Q: The target is a bacterial SMI1/KNR4 family protein, possibly a single domain of it, and the binder is a 63-residue minibinder. How does the starting design sit on the target?
Target sequence: MKLLNAKELYDTFEYPESFQKVVELNLIDYDLWYLMSNEQVLTRIEGLKNRYPNRKLIPFARRDDSDDIACFEIGKADKVEIIHDFTGVGYEQRKEFETFWDWFKSAIDEMVEYNE
Starting binder sequence: MKKMTKQERAEVRKEFLAVLDEFERSYEAMRASSNPSDEEREAEQALALSIIQFLEEFREAKQ

The predicted pose of the binder on its target:
């Protein structure tokens, strides 16, 4: 999968190099979580702008079993925020991870734990 | 792929999490280096391959 040009999303956004590495390795599907395609990102980002207009979120992963998505946010480097989409403004953020690696390891650990 | 016992899955989980931690450390060290050695590049590639193989095997065992 080839990532979108970051300037097409927001003027100041660049994908974290850690995330770029994972995409280069084609590590897309973690059973519960999976990385979004470019088309899915573009569609979801327009919705997020409408639903949460005070935030500049860049979705990159989602689940099939809920409305939870994993997002980067402008100005927060590689911090990952778990957004329960379609919730009222101010109630959407469920959890956060200080780095992309923290989220990545958690997503894979959930896959292993869920299938016990 | 054969089914694993609960104890076997716990051990695989522990080993895989260790591989993920080592991969992160290797990647971050290489990213901080202006000229990583061939040994460093090969070590990172081996860790990446282990992650890829684990995900593929996990998906196959689930089917």
């Amino acid at each position: 999968m080839k990532l979108l040009n970051a300037k097409e999303l927001y003027d100041t956004f660049e994908y974290p190099e850690s995330f770029q590495k994972v995409v280069e390795l084609n590590l897309i599907d973690y059973d519960l979580w999976y990385l979004m395609s470019n088309e899915q990102v573009l569609t979801r980002i327009e919705g997020l702008k409408n639903r949460y207009p005070n935030r500049k979120l860049i979705p990159f992963a989602r689940r099939d079993d809920s409305d939870d998505i994993a997002c980067f946010e402008i100005g927060k480097a590689d911090k990952v925020e778990i957004i329960h989409d379609f919730t009222g403004v101010g109630y959407e953020q469920r959890k956060e991870f200080e780095t992309f690696w923290d989220w990545f390891k958690s997503a894979i650990d959930e896959m292993v734990e869920y299938n016990e | 792929m054969k089914k694993m016992t609960k104890q076997e899955r716990a051990e695989v989980r522990k080993e895989f999490l260790a591989v993920l931690d080592e991969f992160e450390r290797s990647y971050e060290a290489m990213r901080a280096s202006s000229n990583p050695s061939d040994e460093e590049r090969e070590a990172e590639q081996a860790l990446a391959l282990s992650i890829i193989q684990f995900l593929e095997e996990f998906r196959e065992a689930k089917q």

A: Nothing here comes from a binding experiment: the structures and the effects of every mutation are computed. In the model, two binder helices lie against the target. Helix 1 brings Arg9, Arg13, Phe16, Leu17 and Leu20 to the target's 104–116 stretch, while Phe23, Glu24 and Tyr27 meet target Trp101 and Arg31 pairs with target Glu17. On helix 2, Ala48, Ile51, Ile52 and Leu55 cover target Leu25, Leu27 and Tyr30, Phe54 and Phe58 reach target Met111 and Val112, and Arg59 and Lys62 lie near target Asp29 and Asp31. So the site mixes a greasy surface with many acidic residues and two important lysines, Lys21 and Lys105. This design is the first template.

Q: Relative to the template, would F58K be expected to raise or lower binding to the target?

A: Lower it, most likely. Position 58 is near the end of helix 2, where the template's Phe58 rests on target Met111, Val112 and Asn115. In the model, Lys58 keeps only the Met111 contact, and the neighbouring Lys62 loses its touch on Asn115. A likely reason is that a charged side chain replaces a greasy aromatic one beside nonpolar residues. The template keeps Phe58.

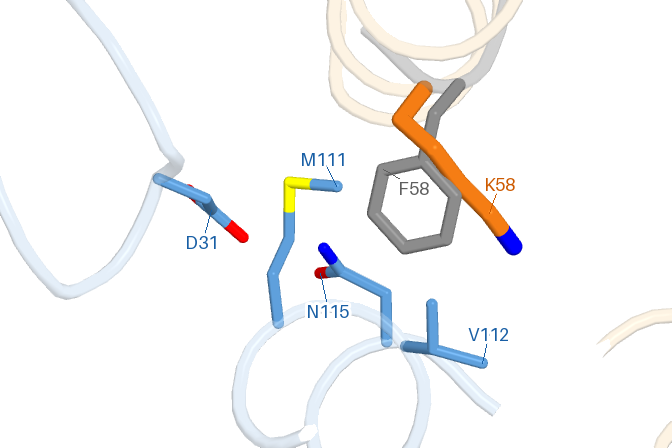
Close-up of F58K, with the old side chain in gray, the new one in orange and target residues Asp31, Met111, Val112 and Asn115 in blue. These views use one predicted model apiece and draw its polar contacts as dashes; the text goes by what most predictions agree on, which may be fewer bonds.

Q: If we introduced R13M, on helix 1, should we expect the binder to improve?

A: No, a decline is expected. The template's Arg13 forms a salt bridge with target Asp109 and lies against target Val112. Methionine could still offer a greasy surface, but it has no charge to pair with the aspartate, which may be part of the problem. The model gives no trustworthy placement for this design, so its new contacts can't be read. Arg13 stays.

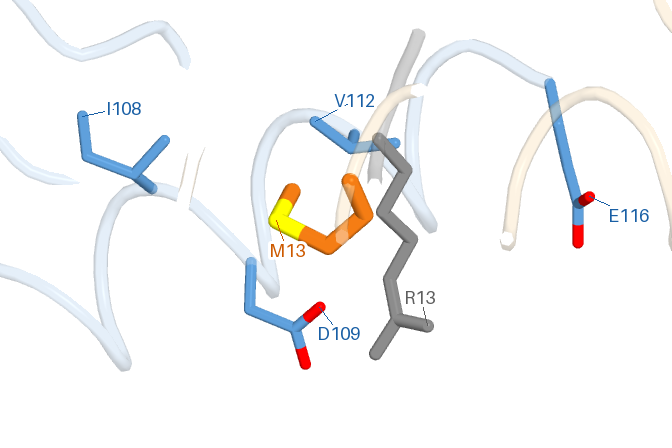
Close-up of R13M with target residues Ile108, Asp109, Val112 and Glu116.

Q: How does R31F, towards the end of helix 1, alter the way the binder recognises the target?

A: Recognition worsens, and by a wide margin, according to the prediction. Arg31 in the template both touches target Glu17 and forms a salt bridge with it. Phenylalanine is neutral and can't make that pairing, which probably contributes to the loss. Once again the pose is too uncertain to say where the new ring would go. The template is unchanged.

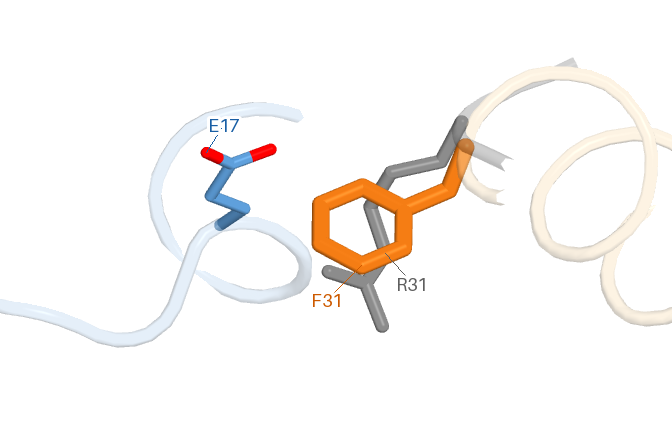
Close-up of R31F with target residue Glu17.

Q: Suppose I52F were present, in the middle of helix 2. Would this binder become a poorer binder of the target?

A: Yes, a poorer one is predicted. Ile52 sits on target Leu27, and Phe52 does the same, so the direct contact survives. The changes lie elsewhere: Leu17 no longer touches target Asp109, Phe23 leaves target Lys21 and Glu28 loses its hydrogen bond to target Trp101, while Arg13 and Tyr27 pick up some contacts. The larger ring may fit less comfortably here, though the contacts alone don't settle it. Ile52 is retained.

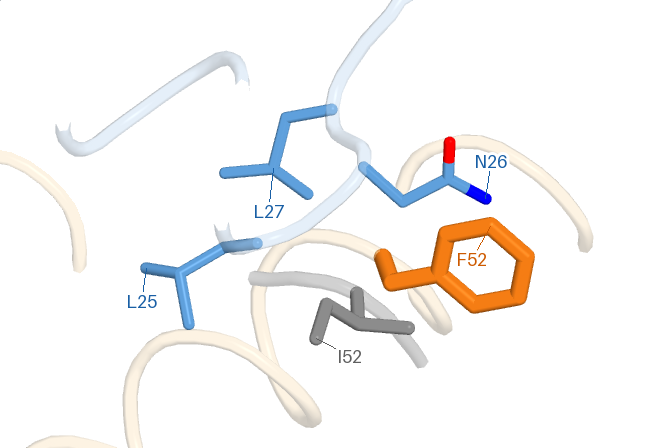
Close-up of I52F with target residues Leu25, Asn26 and Leu27.

Q: Back at position 13, would R13K be expected to raise or lower binding relative to the template?

A: Lower it, most likely. Lysine keeps the positive charge: the modelled Lys13 still pairs with target Asp109, adds a salt bridge with target Glu113 and stays against Val112. Yet Leu17 loses target Asp109, Glu28 loses its hydrogen bond to Trp101 and Phe54 loses Met111. Charge alone therefore doesn't seem to be enough at this position, and the local contacts don't explain why arginine does better. Arg13 remains in the template.

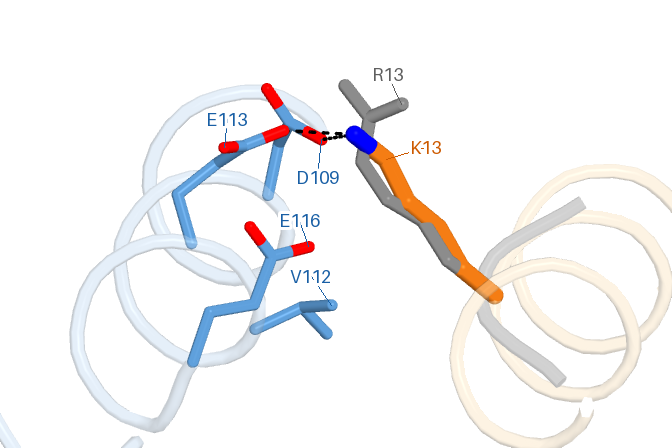
Close-up of R13K with target residues Asp109, Val112, Glu113 and Glu116.

Q: If we introduced R13Y at the same position, should we expect the binder to improve?

A: No, a steep decline is expected. Arg13's salt bridge with target Asp109 isn't available to tyrosine, which is polar and aromatic but neutral. That loss may contribute, although the lysine result shows that charge isn't the whole story. The prediction settles on no dependable pose, so any contacts of Tyr13 are unknown. The template carries on with arginine.

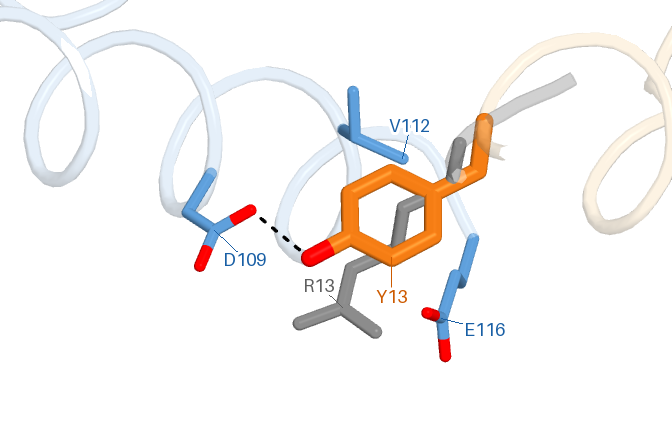
Close-up of R13Y with target residues Asp109, Val112 and Glu116.

Q: How does L20R, in the middle of helix 1, alter the way the binder recognises the target?

A: Recognition worsens greatly in the prediction. Leu20 lies on target Phe104, Lys105 and Ile108, a largely greasy patch. Arginine would bring a positive charge to that patch and next to a lysine of the same sign, a plausible reason for the drop. No reliable bound arrangement emerges, so the new contacts stay unknown. Leu20 is kept.

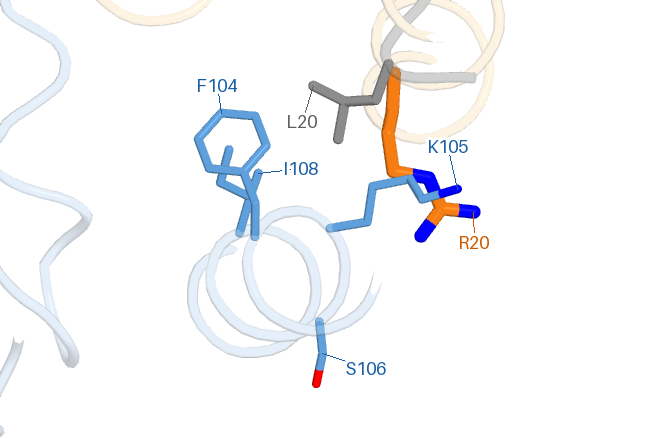
Close-up of L20R, laid onto the earlier design's pose, with target residues Phe104, Lys105, Ser106 and Ile108.

Q: Suppose D21N were present, one residue further along helix 1. Would this binder become a poorer binder of the target?

A: No, it is predicted to be about as good as before. Asp21 forms a salt bridge with target Lys105; Asn21 swaps it for a hydrogen bond to the same lysine. Asparagine is neutral but still polar, and that seems to be enough here. With no gain to bank, the template keeps Asp21.

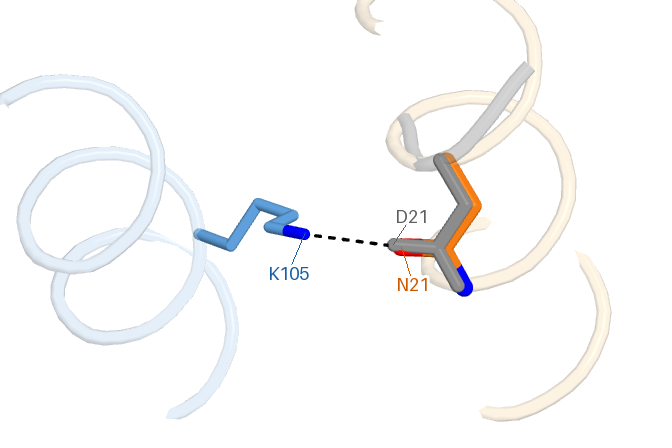
Close-up of D21N with target residue Lys105.

Q: Relative to the template, would L17M, on helix 1, be expected to raise or lower binding to the target?

A: Raise it, most likely. Leu17 touches target Asp109, and the modelled Met17 reaches both Asp109 and Lys105. Phe16 also gains target Val112, although Phe54 gives up Met111 and Val112 and Phe58 gives up Asn115. Methionine's long, flexible, greasy side chain may suit this spot, but the mixed contact changes leave the cause open. L17M joins the template, and what follows is compared with that design.

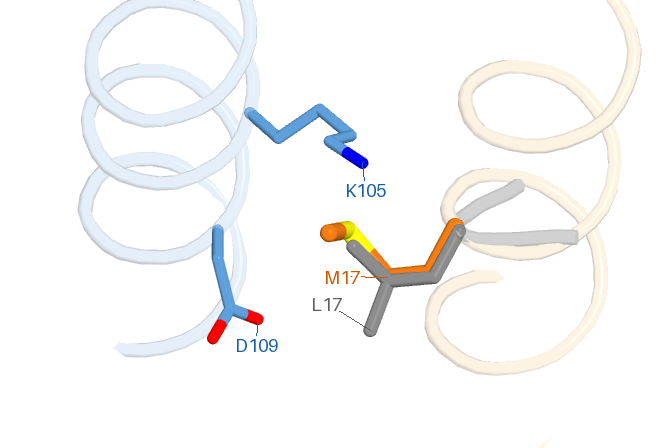
Close-up of L17M with target residues Lys105 and Asp109.

Q: With Met17 in place, should we expect the binder to improve if we introduced R31Y?

A: No, a large decline is expected. In the template Arg31 forms a salt bridge with target Glu17. Tyr31 still touches Glu17 but, being neutral, can't form the salt bridge. Phenylalanine at this position also does very badly, which fits the idea that the acidic partner calls for a positive charge. Some neighbours shift too: Glu44 gains target Lys21, while Met17 loses Lys105, Phe23 loses Lys21 and Glu28 loses Trp101. Arg31 stays.

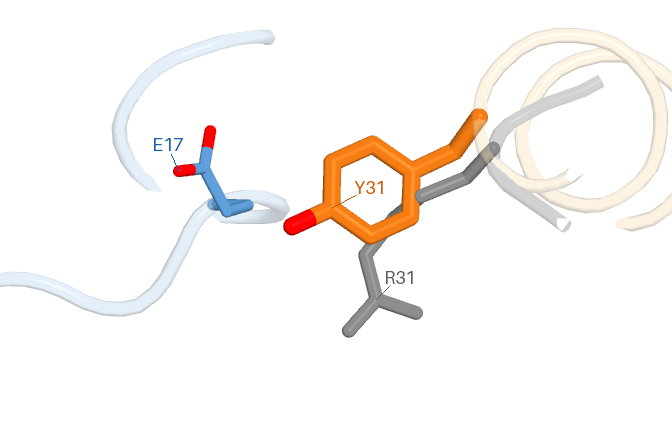
Close-up of R31Y with target residue Glu17.

Q: How does R59M, near the end of helix 2, alter the way the binder recognises the target?

A: Recognition is essentially unchanged in the prediction. Arg59's side chain hydrogen-bonds to the backbone of target Asp29. Met59 gives that up and lies against target Asp31 instead, while Phe23 loses its touch on target Leu25. The hydrogen bond therefore doesn't look essential, perhaps because methionine still provides a sizeable side chain at the edge of the site. The template keeps Arg59.

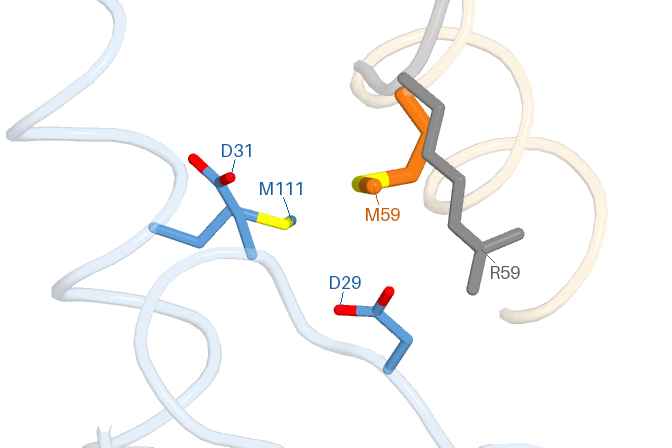
Close-up of R59M with target residues Asp29, Asp31 and Met111.

Q: Suppose F23L were present, on helix 1 facing target Trp101. Would this binder become a poorer binder of the target?

A: No, a better one is predicted. Phe23 touches target Lys21, Leu25 and Trp101, whereas Leu23 keeps only Trp101. Meanwhile Glu44, on helix 2, comes into contact with Lys21 and Leu25. There are losses as well: Met17 leaves Lys105, Tyr27 drops its hydrogen bond to the backbone of Glu17 and Glu28 drops the one to Trp101. One possibility is that a smaller greasy side chain leaves room for Glu44, but the contacts don't prove it. F23L is carried forward alongside L17M.

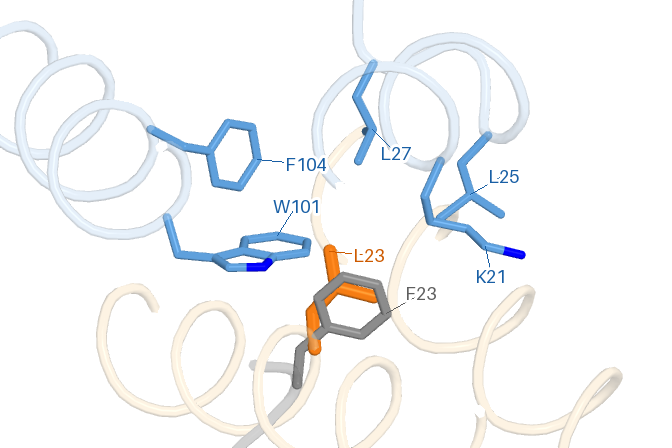
Close-up of F23L with target residues Lys21, Leu25, Leu27, Trp101 and Phe104.

Q: Relative to this updated template, would L20M be expected to raise or lower binding to the target?

A: Lower it, most likely, and by a lot. This one is puzzling, because Met20 touches the same target residues as Leu20: Phe104, Lys105 and Ile108. There are even gains nearby, with Arg13 on target Asp109, Leu55 on Met111 and Phe58 on Asn115. The contacts don't explain the drop. What can be said is that this position tolerates neither the charged arginine nor the greasy but more flexible methionine. Leu20 stays.

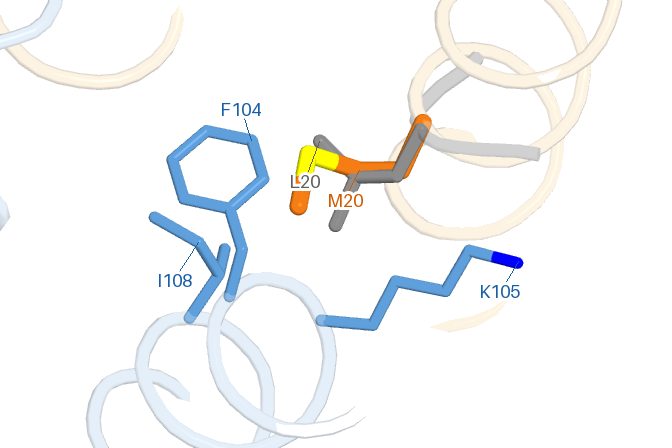
Close-up of L20M with target residues Phe104, Lys105 and Ile108.

Q: If we introduced R59G, should we expect the binder to improve?

A: No, a decline is expected. In the current template Arg59 hydrogen-bonds to the backbone of target Asp29 and also forms a salt bridge with it. Gly59 has no side chain to do either, and is left with only a marginal approach to target Asp31 and Asn115. Since methionine is tolerated here, the likelier problem is losing the side chain altogether rather than losing the charge. Met17 regains target Lys105, but the template still keeps Arg59.

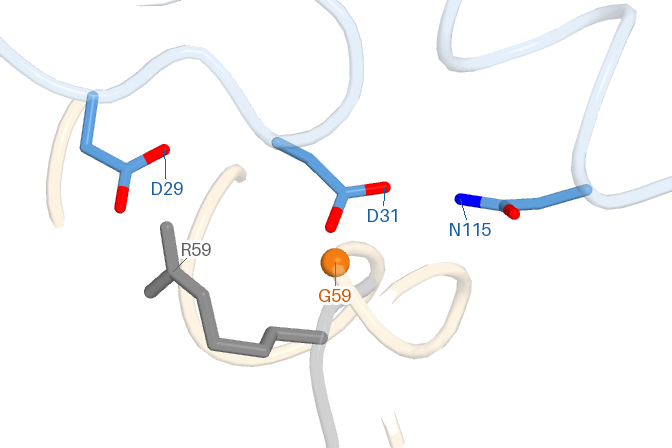
Close-up of R59G with target residues Asp29, Asp31 and Asn115.

Q: How does E28D, on the later part of helix 1, alter the way the binder recognises the target?

A: Recognition is about the same in the prediction. Glu28 has no steady contact with the target in the current template, and neither does Asp28. The mutation keeps the negative charge and shortens the side chain, so a small effect is unsurprising at a position doing little at the interface. Glu28 remains.

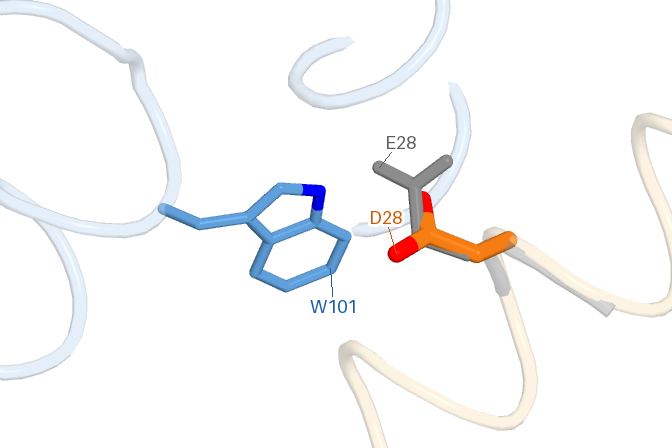
Close-up of E28D with target residue Trp101.

Q: Suppose A48I were present, on the face of helix 2 that meets the target. Would this binder become a poorer binder of the target?

A: Yes, a much poorer one is predicted. Ala48 is small and sits against target Leu25 and Leu27. Isoleucine is also greasy, so polarity isn't the issue; its extra bulk may be more than this close contact allows. The model offers no convincing pose, so that remains an inference. Ala48 is kept.

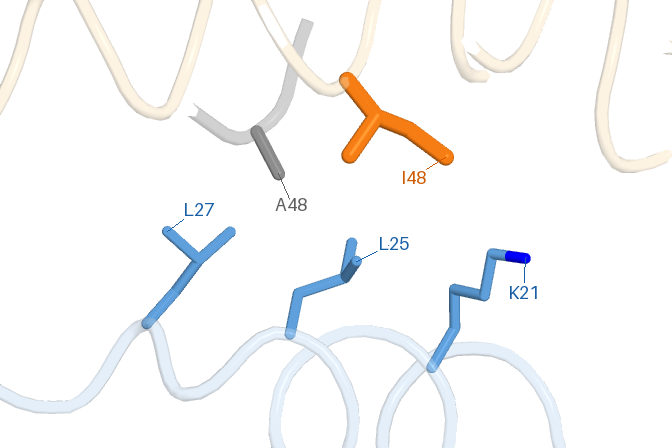
Close-up of A48I with target residues Lys21, Leu25 and Leu27.

Q: Relative to the template, would Q45D, earlier on helix 2, be expected to raise or lower binding to the target?

A: Neither; it would likely leave binding unchanged. Gln45 only grazes target Leu25, and Asp45 does the same. Adding a negative charge seems to matter little where the side chain is so lightly involved. The template keeps Gln45.

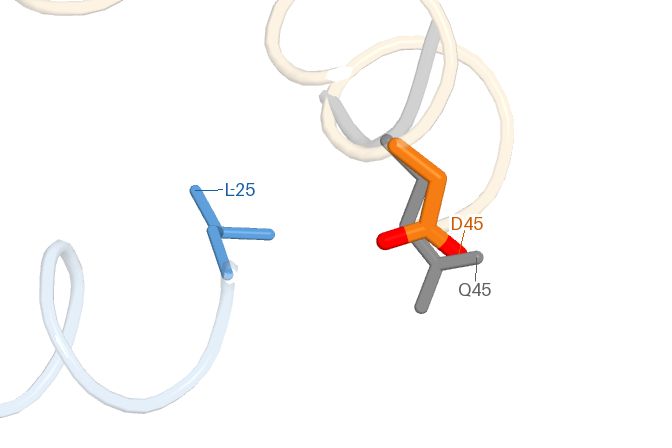
Close-up of Q45D with target residue Leu25.

Q: If we introduced R9H, near the start of helix 1, should we expect the binder to improve?

A: Yes, improvement is expected. Arg9's side chain hydrogen-bonds to the backbone of target Val112 and Asn115 and lies against Asn115 and Glu116. His9 keeps the Val112 hydrogen bond and the Glu116 contact, gives up Asn115 and now rests on Val112 as well. Histidine's compact aromatic ring, which can still hydrogen-bond, may suit this mixed surface. R9H enters the template, joining L17M and F23L.

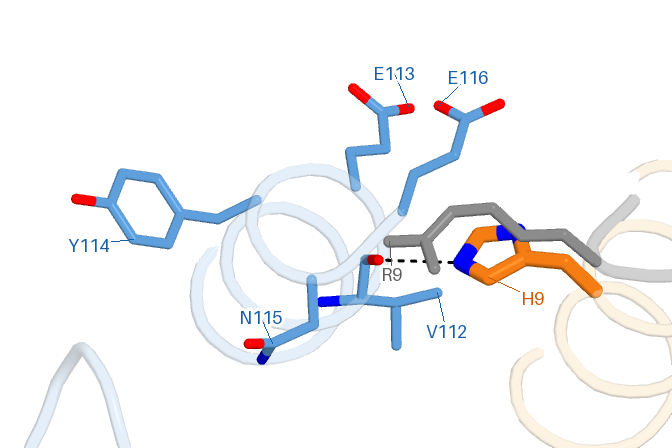
Close-up of R9H with target residues Val112, Glu113, Tyr114, Asn115 and Glu116.

Q: How does L55M, on helix 2, alter the way the binder recognises the target?

A: Recognition is about the same in the prediction. Leu55 touches target Tyr30; Met55 keeps that and adds Met111. Leu23 also gains Leu25 and Arg59 gains Met111, but Phe58 loses Met111, and the salt bridges from Arg59 to Asp29 and from Lys62 to Asp31 disappear. These gains and losses may roughly cancel. Leu55 stays in the template.

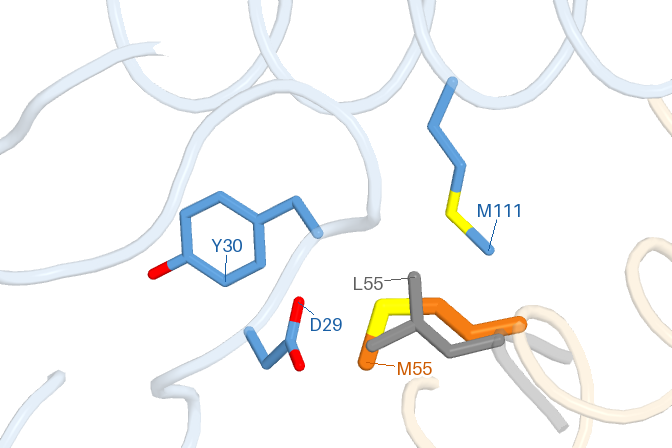
Close-up of L55M with target residues Asp29, Tyr30 and Met111.

Q: Which design is the overall best, and how does it compare with the start?

A: It is the template carrying R9H + L17M + F23L, predicted to be far better than the starting design, with a confidently modelled interface.
Final binder sequence: MKKMTKQEHAEVRKEFMAVLDELERSYEAMRASSNPSDEEREAEQALALSIIQFLEEFREAKQ

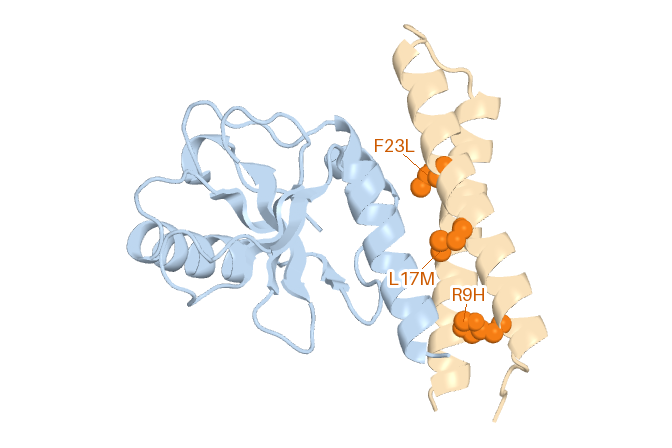
The whole final complex, with the target in pale blue, the binder in pale orange and the side chains that differ from the start as orange spheres.

Q: What does this target want from a binder?

A: The predictions favor a greasy core with charges matched around it. On helix 1, leucine at position 20 looks the most demanding, since both arginine and methionine there are far worse. Methionine at 17 and leucine at 23 are favored over the original leucine and phenylalanine, and histidine at 9 over arginine. On helix 2, the predictions favor a small alanine at 48, isoleucine rather than phenylalanine at 52, and a greasy aromatic rather than lysine at 58. Position 55 accepts leucine or methionine.

Around that core, the target's acidic residues favor arginine at 31, facing Glu17, and at 13, facing Asp109, where even lysine falls short for reasons the contacts don't show. Target Lys105 is served by a polar partner at 21, whether aspartate or asparagine. Position 59 accepts arginine or methionine but not glycine, so a side chain with some reach seems to matter more than its charge. Positions 28 and 45 tolerate the modest changes tried and look less important.

The things to avoid are charge in the greasy patches, extra bulk at 48 and probably 52, and neutral replacements for the arginines at 13 and 31. Keeping the same contacts is no guarantee either, as methionine at 20 shows.